Antibody Fv mutations against a glyoxalase family protein

The target is a glyoxalase/bleomycin resistance/dioxygenase family protein.

Target sequence: MHANIARYGIILNSENFDECVAFYRDLFGLRELFKRDEDGFRLTCLEYGDGYLMIEQGGKAKSGIKSPEEGSFKLRFNVEDMAEALAKIRAWGIDAVITKNAWGRTINISDPDGNRVGVRDEAGFALQINA

Starting Fv, numbered sequentially along each chain: VH: EVQLQESGPSLVKPSQTLSLTCSVTGDSSSLLAWSWIRKFPGNKLEYMGYIAYNASPRYHPSLKSRISITRDTSKNQHYLQLSSVTTEDTATYYCANEVDFYWGEGTLVTVSA VL: DIVLTQSPATLSVTPGDSVSLSCRASQSVDDLLHWYQQKSHESPRLLIKYMKTRESGIPSRFSGSGSGTDFTLSINSVETEDFGMYFCQQLNDYPHTFGGGTKLEIK

Backbone model:
């Protein structure tokens, strides 16, 4: 069967729901598409590039950073200006640094549930895919 | 347009606590991090510390035992307290927005008997 | 603390001259360096952020360049409103630190 995919999406189940919604919406400036509260089950859908990030109540938080075994997916945000991104992350209250790699620059942080989140230079990524 | 304004006493006696308020008016989209910076006689600037969006403060190590930066988001204000001041704390004090690079007008505080 | 050393301390020029102001860091600050202008009795005004990005509303005669430890603020054809103090600031390491400043004055 051929599927004509109109949009990609990610559902993130979050124990610290309000904190995770604020983290993704306000730190990364993601536009809120809609939210629902159905009998105490809450979700918030955020714009995520050409797709969406839907944060739903549920999941299991960790007080530290989750390992790949505890959470196989890592959300990534490609940005135009890594220094500006670092400044915003630090202004949020996260003590982060830019890591320089041969292929590009990254910032590695975690969300309020301990899920791994990465920030990546778009210019470096574009060079990789156009090579 | 965001505007920042420092307020507080212009004269403080040695050993007292210096207390300043930064009032923010205009577009509230700049409520991420708030900094205090001071300029000594002779044009030397010192970054004193900030309070992050998550209310976590971070202070210059040389000031850590004497400084407190707090905020009241309902009033759009943040505060500097510097205890046990000496004449070496005489400076012009500025509040600033960490992300959007706004600076207050500054307020001269003289520490003198 | 990262020490930023600005040179020269004073630069005397005639309007129309082109000048370069230097800021040298004691260790790498990547591109996390800002340039401010401060005139007498005014608050600092951001000119260049993140080494080379000109702030909105800043004239194109201002430009920033450099890398790592050596940074330059260039003013092409100085105008009378450009006289005053210029400071660099690094944000790579805490505490954030400022340079000692360069005074740009009329000859």
């Amino acid at each position: 069967m051929h599927a004509n995919i109109a949009r990609y999406g990610i559902i993130l189940n979050s124990e610290n729901f309000d904190e995770c919604v604020a983290f993704y919406r306000d730190l990364f400036g993601l536009r809120e598409l809609f939210k629902r509260d159905e009998d105490g089950f809450r979700l918030t859908c955020l714009e995520y590039g050409d797709g969406y990030l839907m944060i739903e109540q549920g999941g299991k938080a960790k007080s530290g950073i989750k390992s790949p075994e505890e959470g196989s997916f890592k959300l990534r945000f490609n940005v135009e200006d890594m220094a500006e991104a670092l400044a915003k992350i630090r202004a949020w209250g996260i003590d982060a640094v830019i890591t320089k790699n041969a292929w590009g620059r990254t910032i590695n942080i975690s969300d309020p549930d301990g899920n791994r989140v990465g920030v990546r230079d778009e210019a470096g990524f574009a060079l990789q895919i156009n090579a | 347009e965001v505007q920042l304004q420092e307020s507080g006493p212009s004269l403080v006696k040695p050993s007292q606590t210096l207390s300043l308020t930064c009032s923010v008016t205009g577009d509230s989209s700049s409520l991420l991090a708030w900094s205090w910076i001071r300029k000594f006689p002779g044009n030397k600037l010192e970054y004193m510390g900030y309070i992050a969006y998550n209310a976590s403060p971070r202070y210059h190590p040389s000031l850590k035992s004497r400084i407190s930066i707090t905020r009241d988001t309902s009033k759009n204000q943040h505060y500097l307290q510097l205890s046990s001041v000496t004449t070496e704390d005489t400076a012009t004090y500025y509040c600033a927005n960490e992300v959007d690079f706004y600076w207050g007008e500054g307020t001269l505080v003289t520490v003198s008997a | 603390d990262i020490v930023l050393t600005q040179s020269p301390a004073t630069l005397s020029v005639t309007p129309g001259d082109s000048v370069s102001l230097s800021c040298r860091a004691s260790q790498s600050v990547d591109d996390l360096l800002h340039w401010y202008q401060q005139k007498s009795h005014e608050s600092p005004r951001l000119l260049i952020k993140y080494m080379k990005t000109r702030e909105s509303g800043i004239p194109s005669r201002f430009s920033g360049s450099g890398s790592g430890t050596d940074f330059t603020l260039s003013i092409n054809s100085v105008e009378t409103e450009d006289f005053g103090m210029y400071f660099c600031q690094q944000l790579n390491d805490y505490p954030h630190t400022f340079g000692g400043g360069t005074k740009l004055e009329i000859k």

All structures and binding outcomes here are computed predictions, not measurements.

The first design carries heavy S29V, heavy Y53I and light T53R. Of the old residues, only heavy Y53 has steady contacts, bonding backbone to backbone with target A91 and resting on target W92. The three mutations are predicted to leave the Fv binding more tightly, and this design becomes the template, the best so far and the base for further mutations. Heavy I53 keeps the old contacts and also packs against target A91, light R53 forms a salt bridge with target D81, and heavy V29 stays out of contact. Heavy Y50 gains a hydrogen bond to the backbone of target R90, while light Y50 leaves target A87. The added packing and charge pair may both contribute.

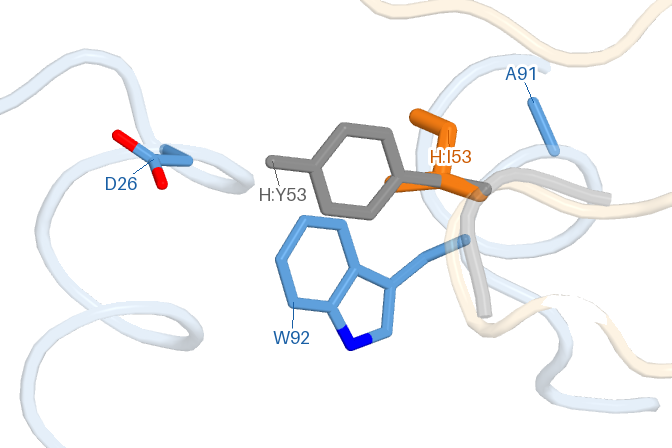
Heavy Y53I, with the old side chain gray, the new one orange, and target D26, A91 and W92 blue. Each close-up shows one of several predicted models, with close polar atoms joined by dashes; the text goes by what most predictions agree on, which may be fewer bonds.

Heavy I53P, light R53T and light N92D alter the residue on target A91 and W92, the partner of target D81, and a residue whose backbone bonds to target R90. With these in place, predicted binding falls sharply, and the template stands. No reliable pose emerges. Proline may distort the heavy loop, and threonine cannot form the salt bridge, but neither explanation is tested alone.

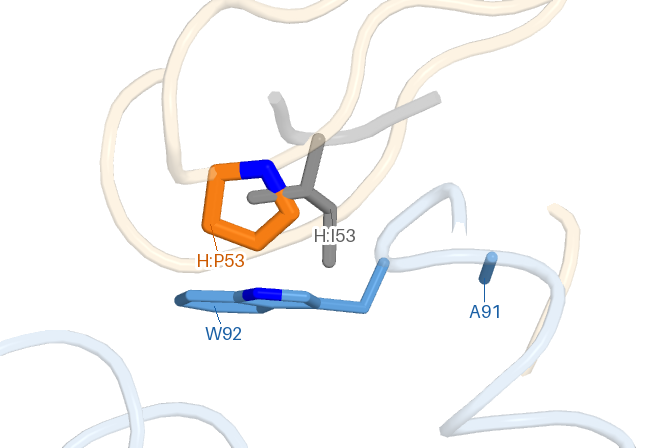
Heavy I53P beside target A91 and W92.

Light D31 only grazes target R105. Consider light D31Y, which improves predicted binding and joins the template. The tyrosine lies against target A83 and R105 and hydrogen bonds to the A83 backbone. Heavy V99 now meets target A87 and light Y94 meets target R90, though light D30 loses its salt bridge to target K100. A ring tipped with a hydroxyl seems to suit this spot between helix and strand.

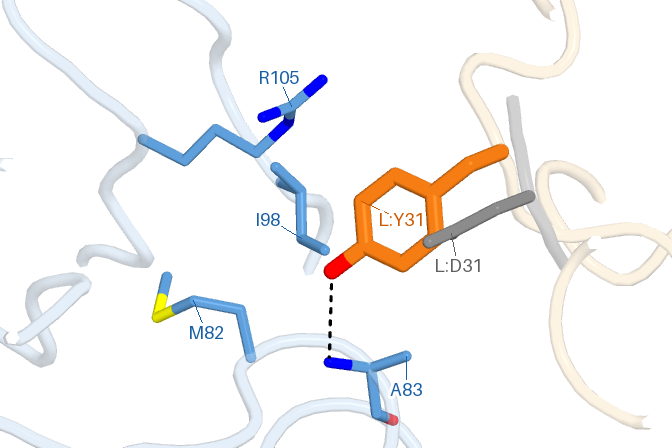
Light D31Y with target M82, A83, I98 and R105.

Light Y94E replaces a ring that rests on target R90. When it is introduced into the template, modelled binding weakens, so it is dropped. The glutamate sits near target D95, where like charges probably repel, and heavy V99 loses contact with target A87.

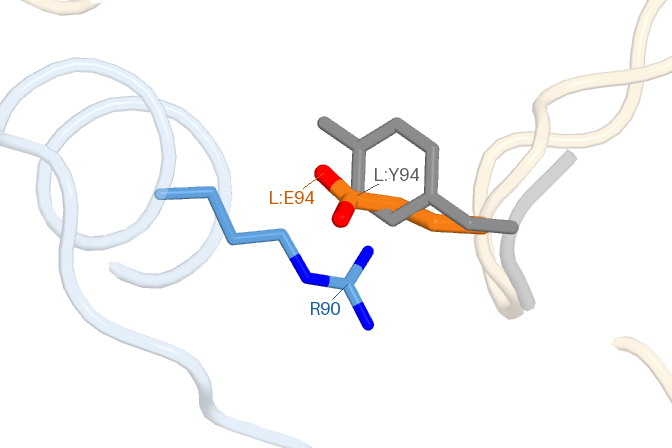
Light Y94E beside target R90.

Heavy A52L, light Y31V and light N92Q come together. Heavy A52 brushes target R90 through G93, light Y31 lies on target A83 and R105, and the light N92 backbone bonds to target R90. The set is predicted to leave the Fv binding far less tightly and is discarded. The complex cannot be placed with confidence, so crowding by leucine and loss of the ring remain guesses.

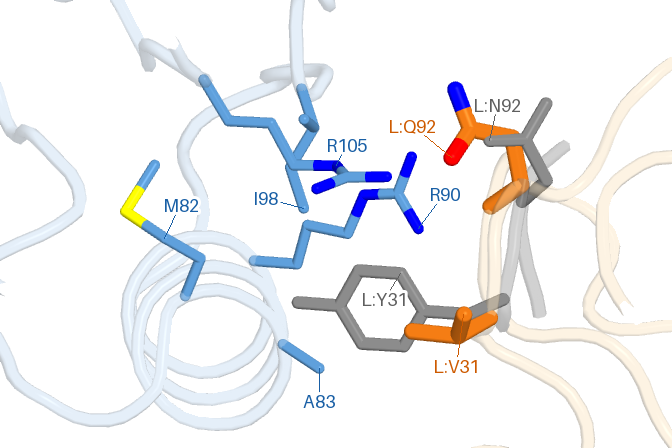
Light Y31V and N92Q, overlaid on the template's pose, with target A83, R90 and R105.

Heavy A33G and heavy R58A remove a methyl group touching target A91 and a charge paired with target D95. With both in place, computed binding falls steeply, and neither is kept. Glycine hardly reaches target A91, and the salt bridge disappears. Heavy A52 settles onto target A91, but contacts from heavy N54, heavy V99 and light Y50 are lost, suggesting that the wider interface shifts.

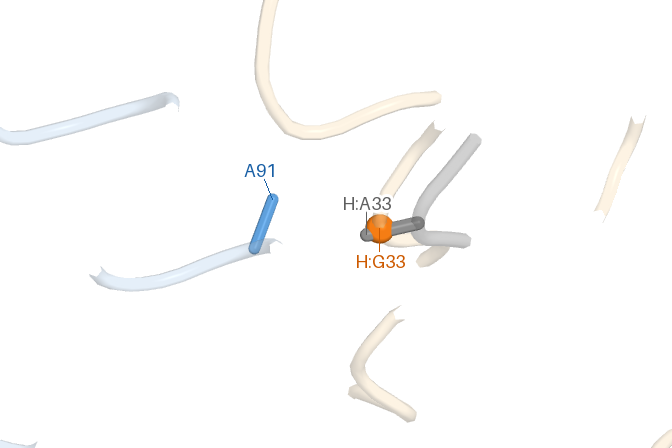
Heavy A33G beside target A91.

Heavy I53 covers target A91 and W92, light Y50 covers target A83 and E84, and the light L91 backbone bonds to target R90. Consider heavy I53L, light Y50F and light L91R, which together worsen predicted binding and are set aside. Both light positions retain their contacts, but heavy L53 no longer packs against target A91. The backbone-to-backbone bond from heavy N54 to target W92 also goes, as does the salt bridge from light K49 to target E84. Isoleucine's branching may fit the helix better, though the effects cannot be separated.

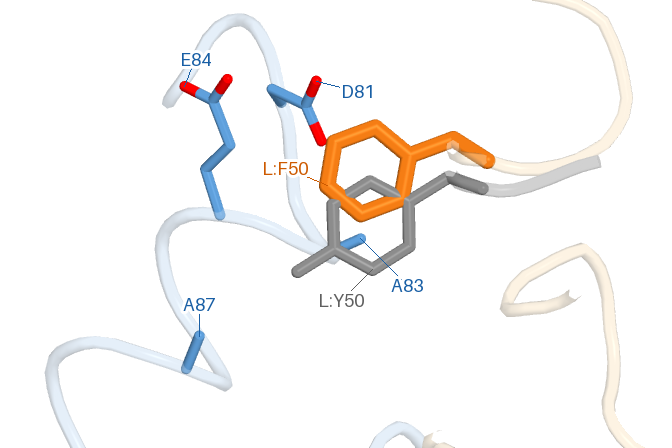
Light Y50F with target D81, A83, E84 and A87.

Heavy L31R changes a residue with no lasting contact, and heavy N54T changes one that bonds to the backbone of target W92 through both backbone and side chain. When the pair is introduced, predicted binding improves, and both enter the template. Heavy R31 remains off the target. Heavy T54 gives up the backbone-to-backbone bond but keeps the side-chain bond and packs against target W92. Offering both a hydroxyl and a methyl may help, although heavy R31 could act indirectly.

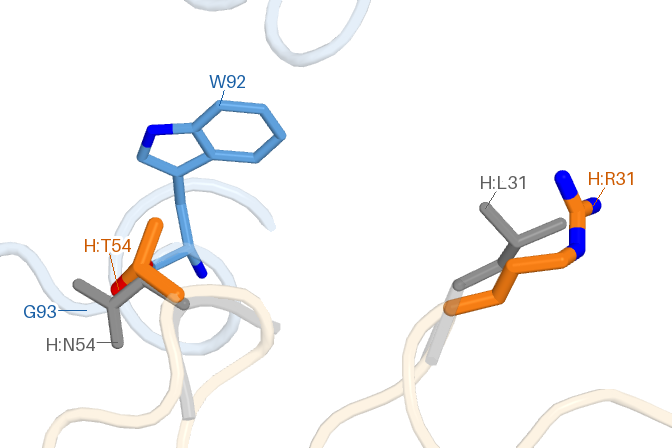
Heavy N54T and L31R with target W92 and G93.

Heavy T54V and light R53S take away the hydroxyl bonded to target W92 and the charge paired with target D81. They are expected to leave the Fv binding less tightly, so the template is unchanged. Valine still touches target W92 but bonds only through its backbone, and serine makes no steady contact. Either lost side-chain interaction could explain the decline.

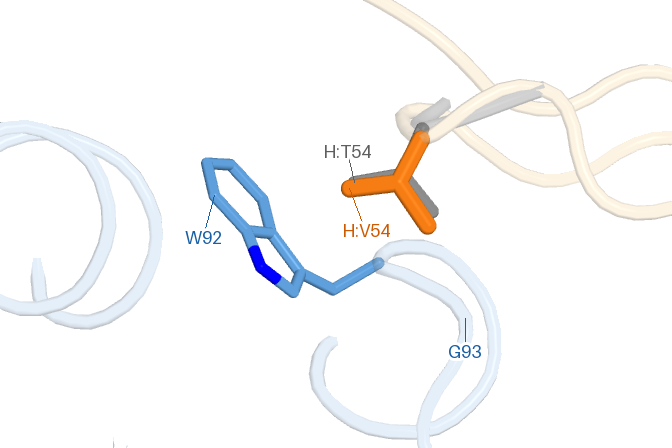
Heavy T54V beside target W92 and G93.

Heavy S56R lengthens a residue that has no steady hold on the target. With it in place, predicted binding stays about level, and the template keeps serine. The arginine bonds to the backbone of target G93 and forms a salt bridge with target D95. These contacts bring no clear gain, perhaps because heavy R58 already pairs with that aspartate.

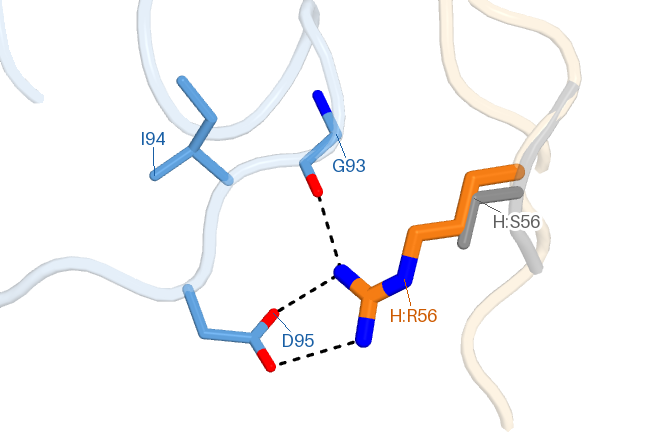
Heavy S56R with target G93, I94 and D95.

Light Y31 sits on target A83 and R105, light R53 pairs with target D81, and the light L91 backbone bonds to target R90. Consider light Y31D, R53K and L91S, which worsen modelled binding and are not carried forward. Lysine pairs with target D81 and E84, serine keeps the backbone bond, and light D30 regains target K100. However, light D31 only skims the tyrosine's former partners, and heavy V99 leaves target A87. The extra salt bridges apparently do not make up for lost packing.

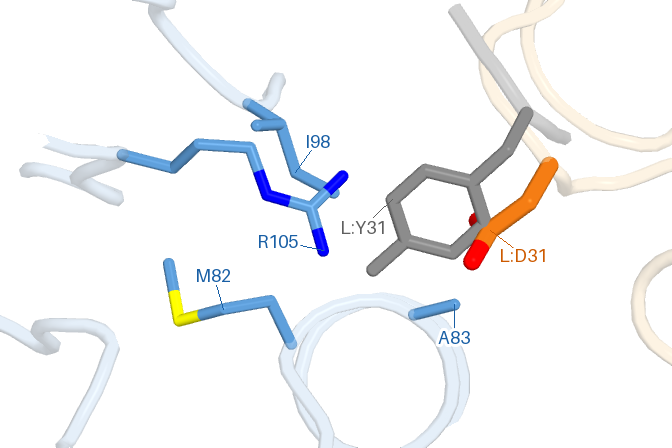
Light Y31D with target M82, A83, I98 and R105.

Heavy Y50L, heavy A52L and light Y94F change two tyrosines lying against target R90 and the alanine that brushes target R90 through G93. When they are introduced, predicted binding is greatly weakened, and the template stands. Heavy L50 and light F94 make no steady contact, while heavy L52 presses on target A91. Heavy T54 loses target W92 and heavy R58 loses target D95, although contacts with target K88 and K100 appear elsewhere. The bulkier heavy L52 may push its loop away just as target R90 loses its aromatic neighbours.

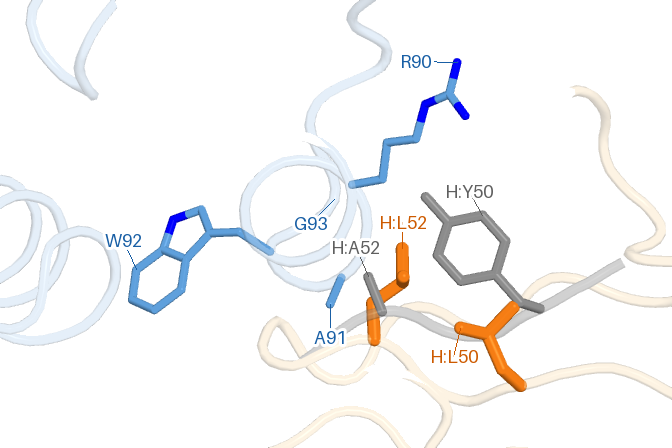
Heavy A52L and Y50L with target R90, A91, W92 and G93.

Heavy L32E, heavy S56R and light H96Y change two heavy residues without steady contacts and a histidine that just reaches target R90. With these in place, computed binding rises, and all three join the template. Light Y96 hydrogen bonds to target R90, which light Y94 no longer packs against. Heavy R56 again engages target G93 and D95, heavy R58 adds packing on target D95, and heavy E32 stays clear. Since heavy S56R alone changes little, the new tyrosine bond is a plausible contributor, but it is not isolated.

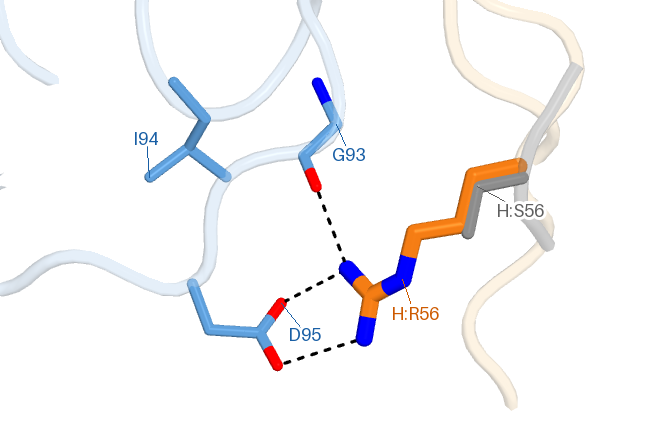
Heavy S56R beside target G93, I94 and D95.

Heavy A33Y and light D30Y replace the methyl against target A91 and an aspartate now paired with target R105. They are predicted to leave the Fv binding much less tightly and are dropped. There is no dependable pose to inspect, but a ring may be too large for the alanine's space, and the charge pair cannot survive.

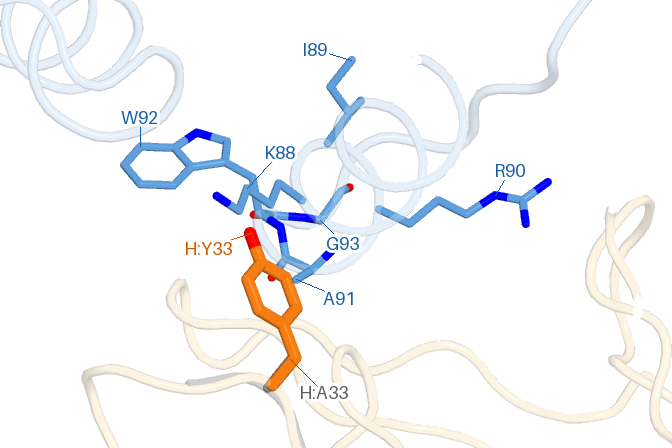
Heavy A33Y, overlaid on the template's pose, with target K88 through G93.

Heavy I53F, heavy R56S and light Y31I alter the contacts with target A91 and W92, G93 and D95, and A83 and R105, respectively. With all three in place, predicted binding falls a long way, and none is kept. Phenylalanine retains the backbone bond and touches target W92 but loses the packing on target A91. Neither serine nor isoleucine holds a contact, so losses at several sites probably add up.

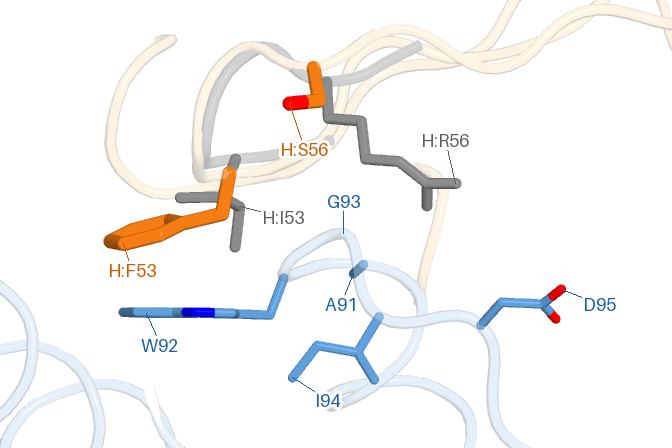
Heavy I53F and R56S with target A91 through D95.

Heavy A33 touches target A91, and light Y31 rests on target A83 and R105. Consider heavy A33S with light Y31W, which worsens predicted binding and leaves the template as it is. Serine still meets target A91. Tryptophan spreads over target M82, A83, I98 and R105 but lacks the tyrosine's bond to the A83 backbone. That missing bond, or a polar group in the alanine's snug site, may outweigh the broader packing.

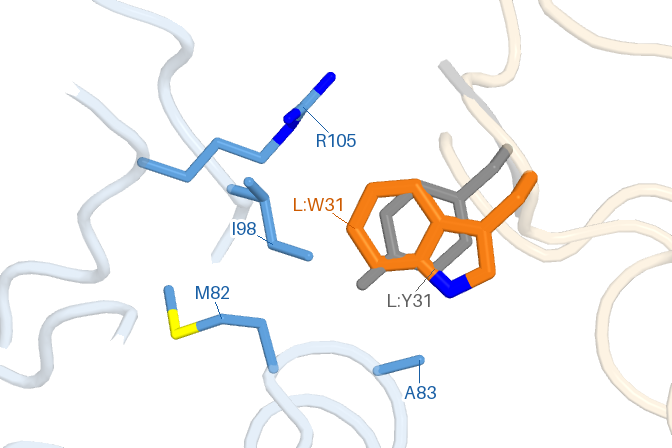
Light Y31W with target M82, A83, I98 and R105.

Heavy A52W, light L32Y and light Y50I replace the alanine skirting target R90 through G93, the leucine on target A83 and I98, and the tyrosine on target A83 and E84. When they are introduced, modelled binding is severely weakened, and they are discarded. The pose is too uncertain to show why, though the two enlarged side chains may crowd the interface.

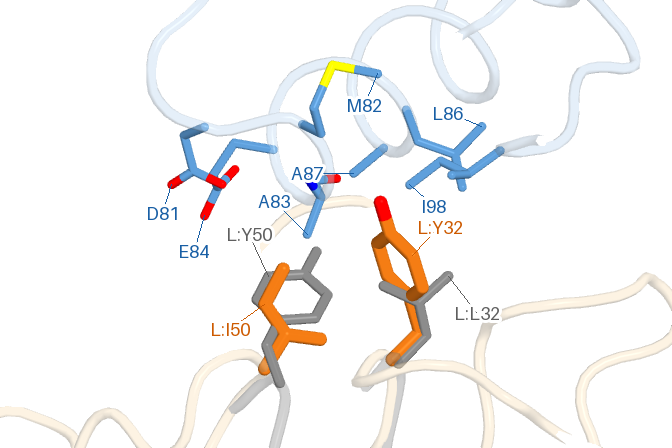
Light L32Y and Y50I, overlaid on the template's pose, with target A83, E84 and I98.

The best design overall is the template carrying heavy S29V, L31R, L32E, Y53I, N54T and S56R with light D31Y, T53R and H96Y. It is predicted to bind far better than the starting Fv, and its interface is modelled with confidence.

Final Fv: VH: EVQLQESGPSLVKPSQTLSLTCSVTGDSVSREAWSWIRKFPGNKLEYMGYIAITARPRYHPSLKSRISITRDTSKNQHYLQLSSVTTEDTATYYCANEVDFYWGEGTLVTVSA VL: DIVLTQSPATLSVTPGDSVSLSCRASQSVDYLLHWYQQKSHESPRLLIKYMKRRESGIPSRFSGSGSGTDFTLSINSVETEDFGMYFCQQLNDYPYTFGGGTKLEIK

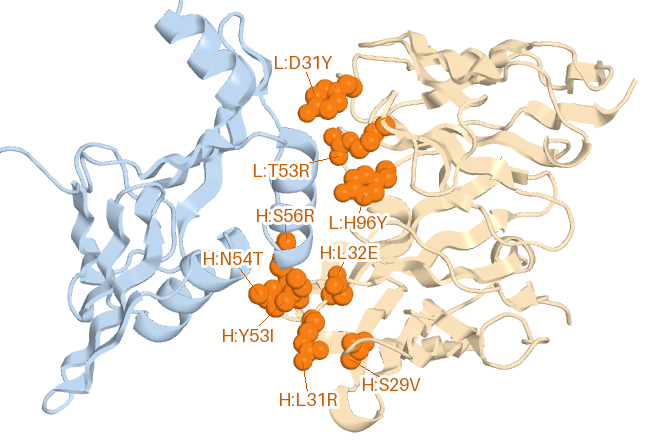
The final complex, with the target pale blue, the Fv pale orange and side chains that differ from the start as orange spheres.

The predictions favor a binder that fits closely along the target helix from M82 to W92. Near target A83, they favor tyrosine at light 31 for both packing and a backbone hydrogen bond, alongside light L32 and Y50. Near target A91 and W92, they favor alanine at heavy 33 and 52, isoleucine at heavy 53 and threonine at heavy 54. Between these sites, heavy V99 covers target A87, and target R90 is held by heavy Y50, light Y96 and the backbones of light 91 and 92. Positive side chains suit the acidic flanks, with light K49 and R53 facing target E84 and D81, and heavy R58 facing target D95. Heavy R56 also reaches that aspartate but adds little on its own.

The predictions disfavor a negative charge near target D95, bulky residues at heavy 33 or 52, and removal of the tyrosines or salt bridges around the helix. Most of these preferences are inferred from combined mutations, and the most direct evidence is for tyrosine at light 31 and against glutamate at light 94.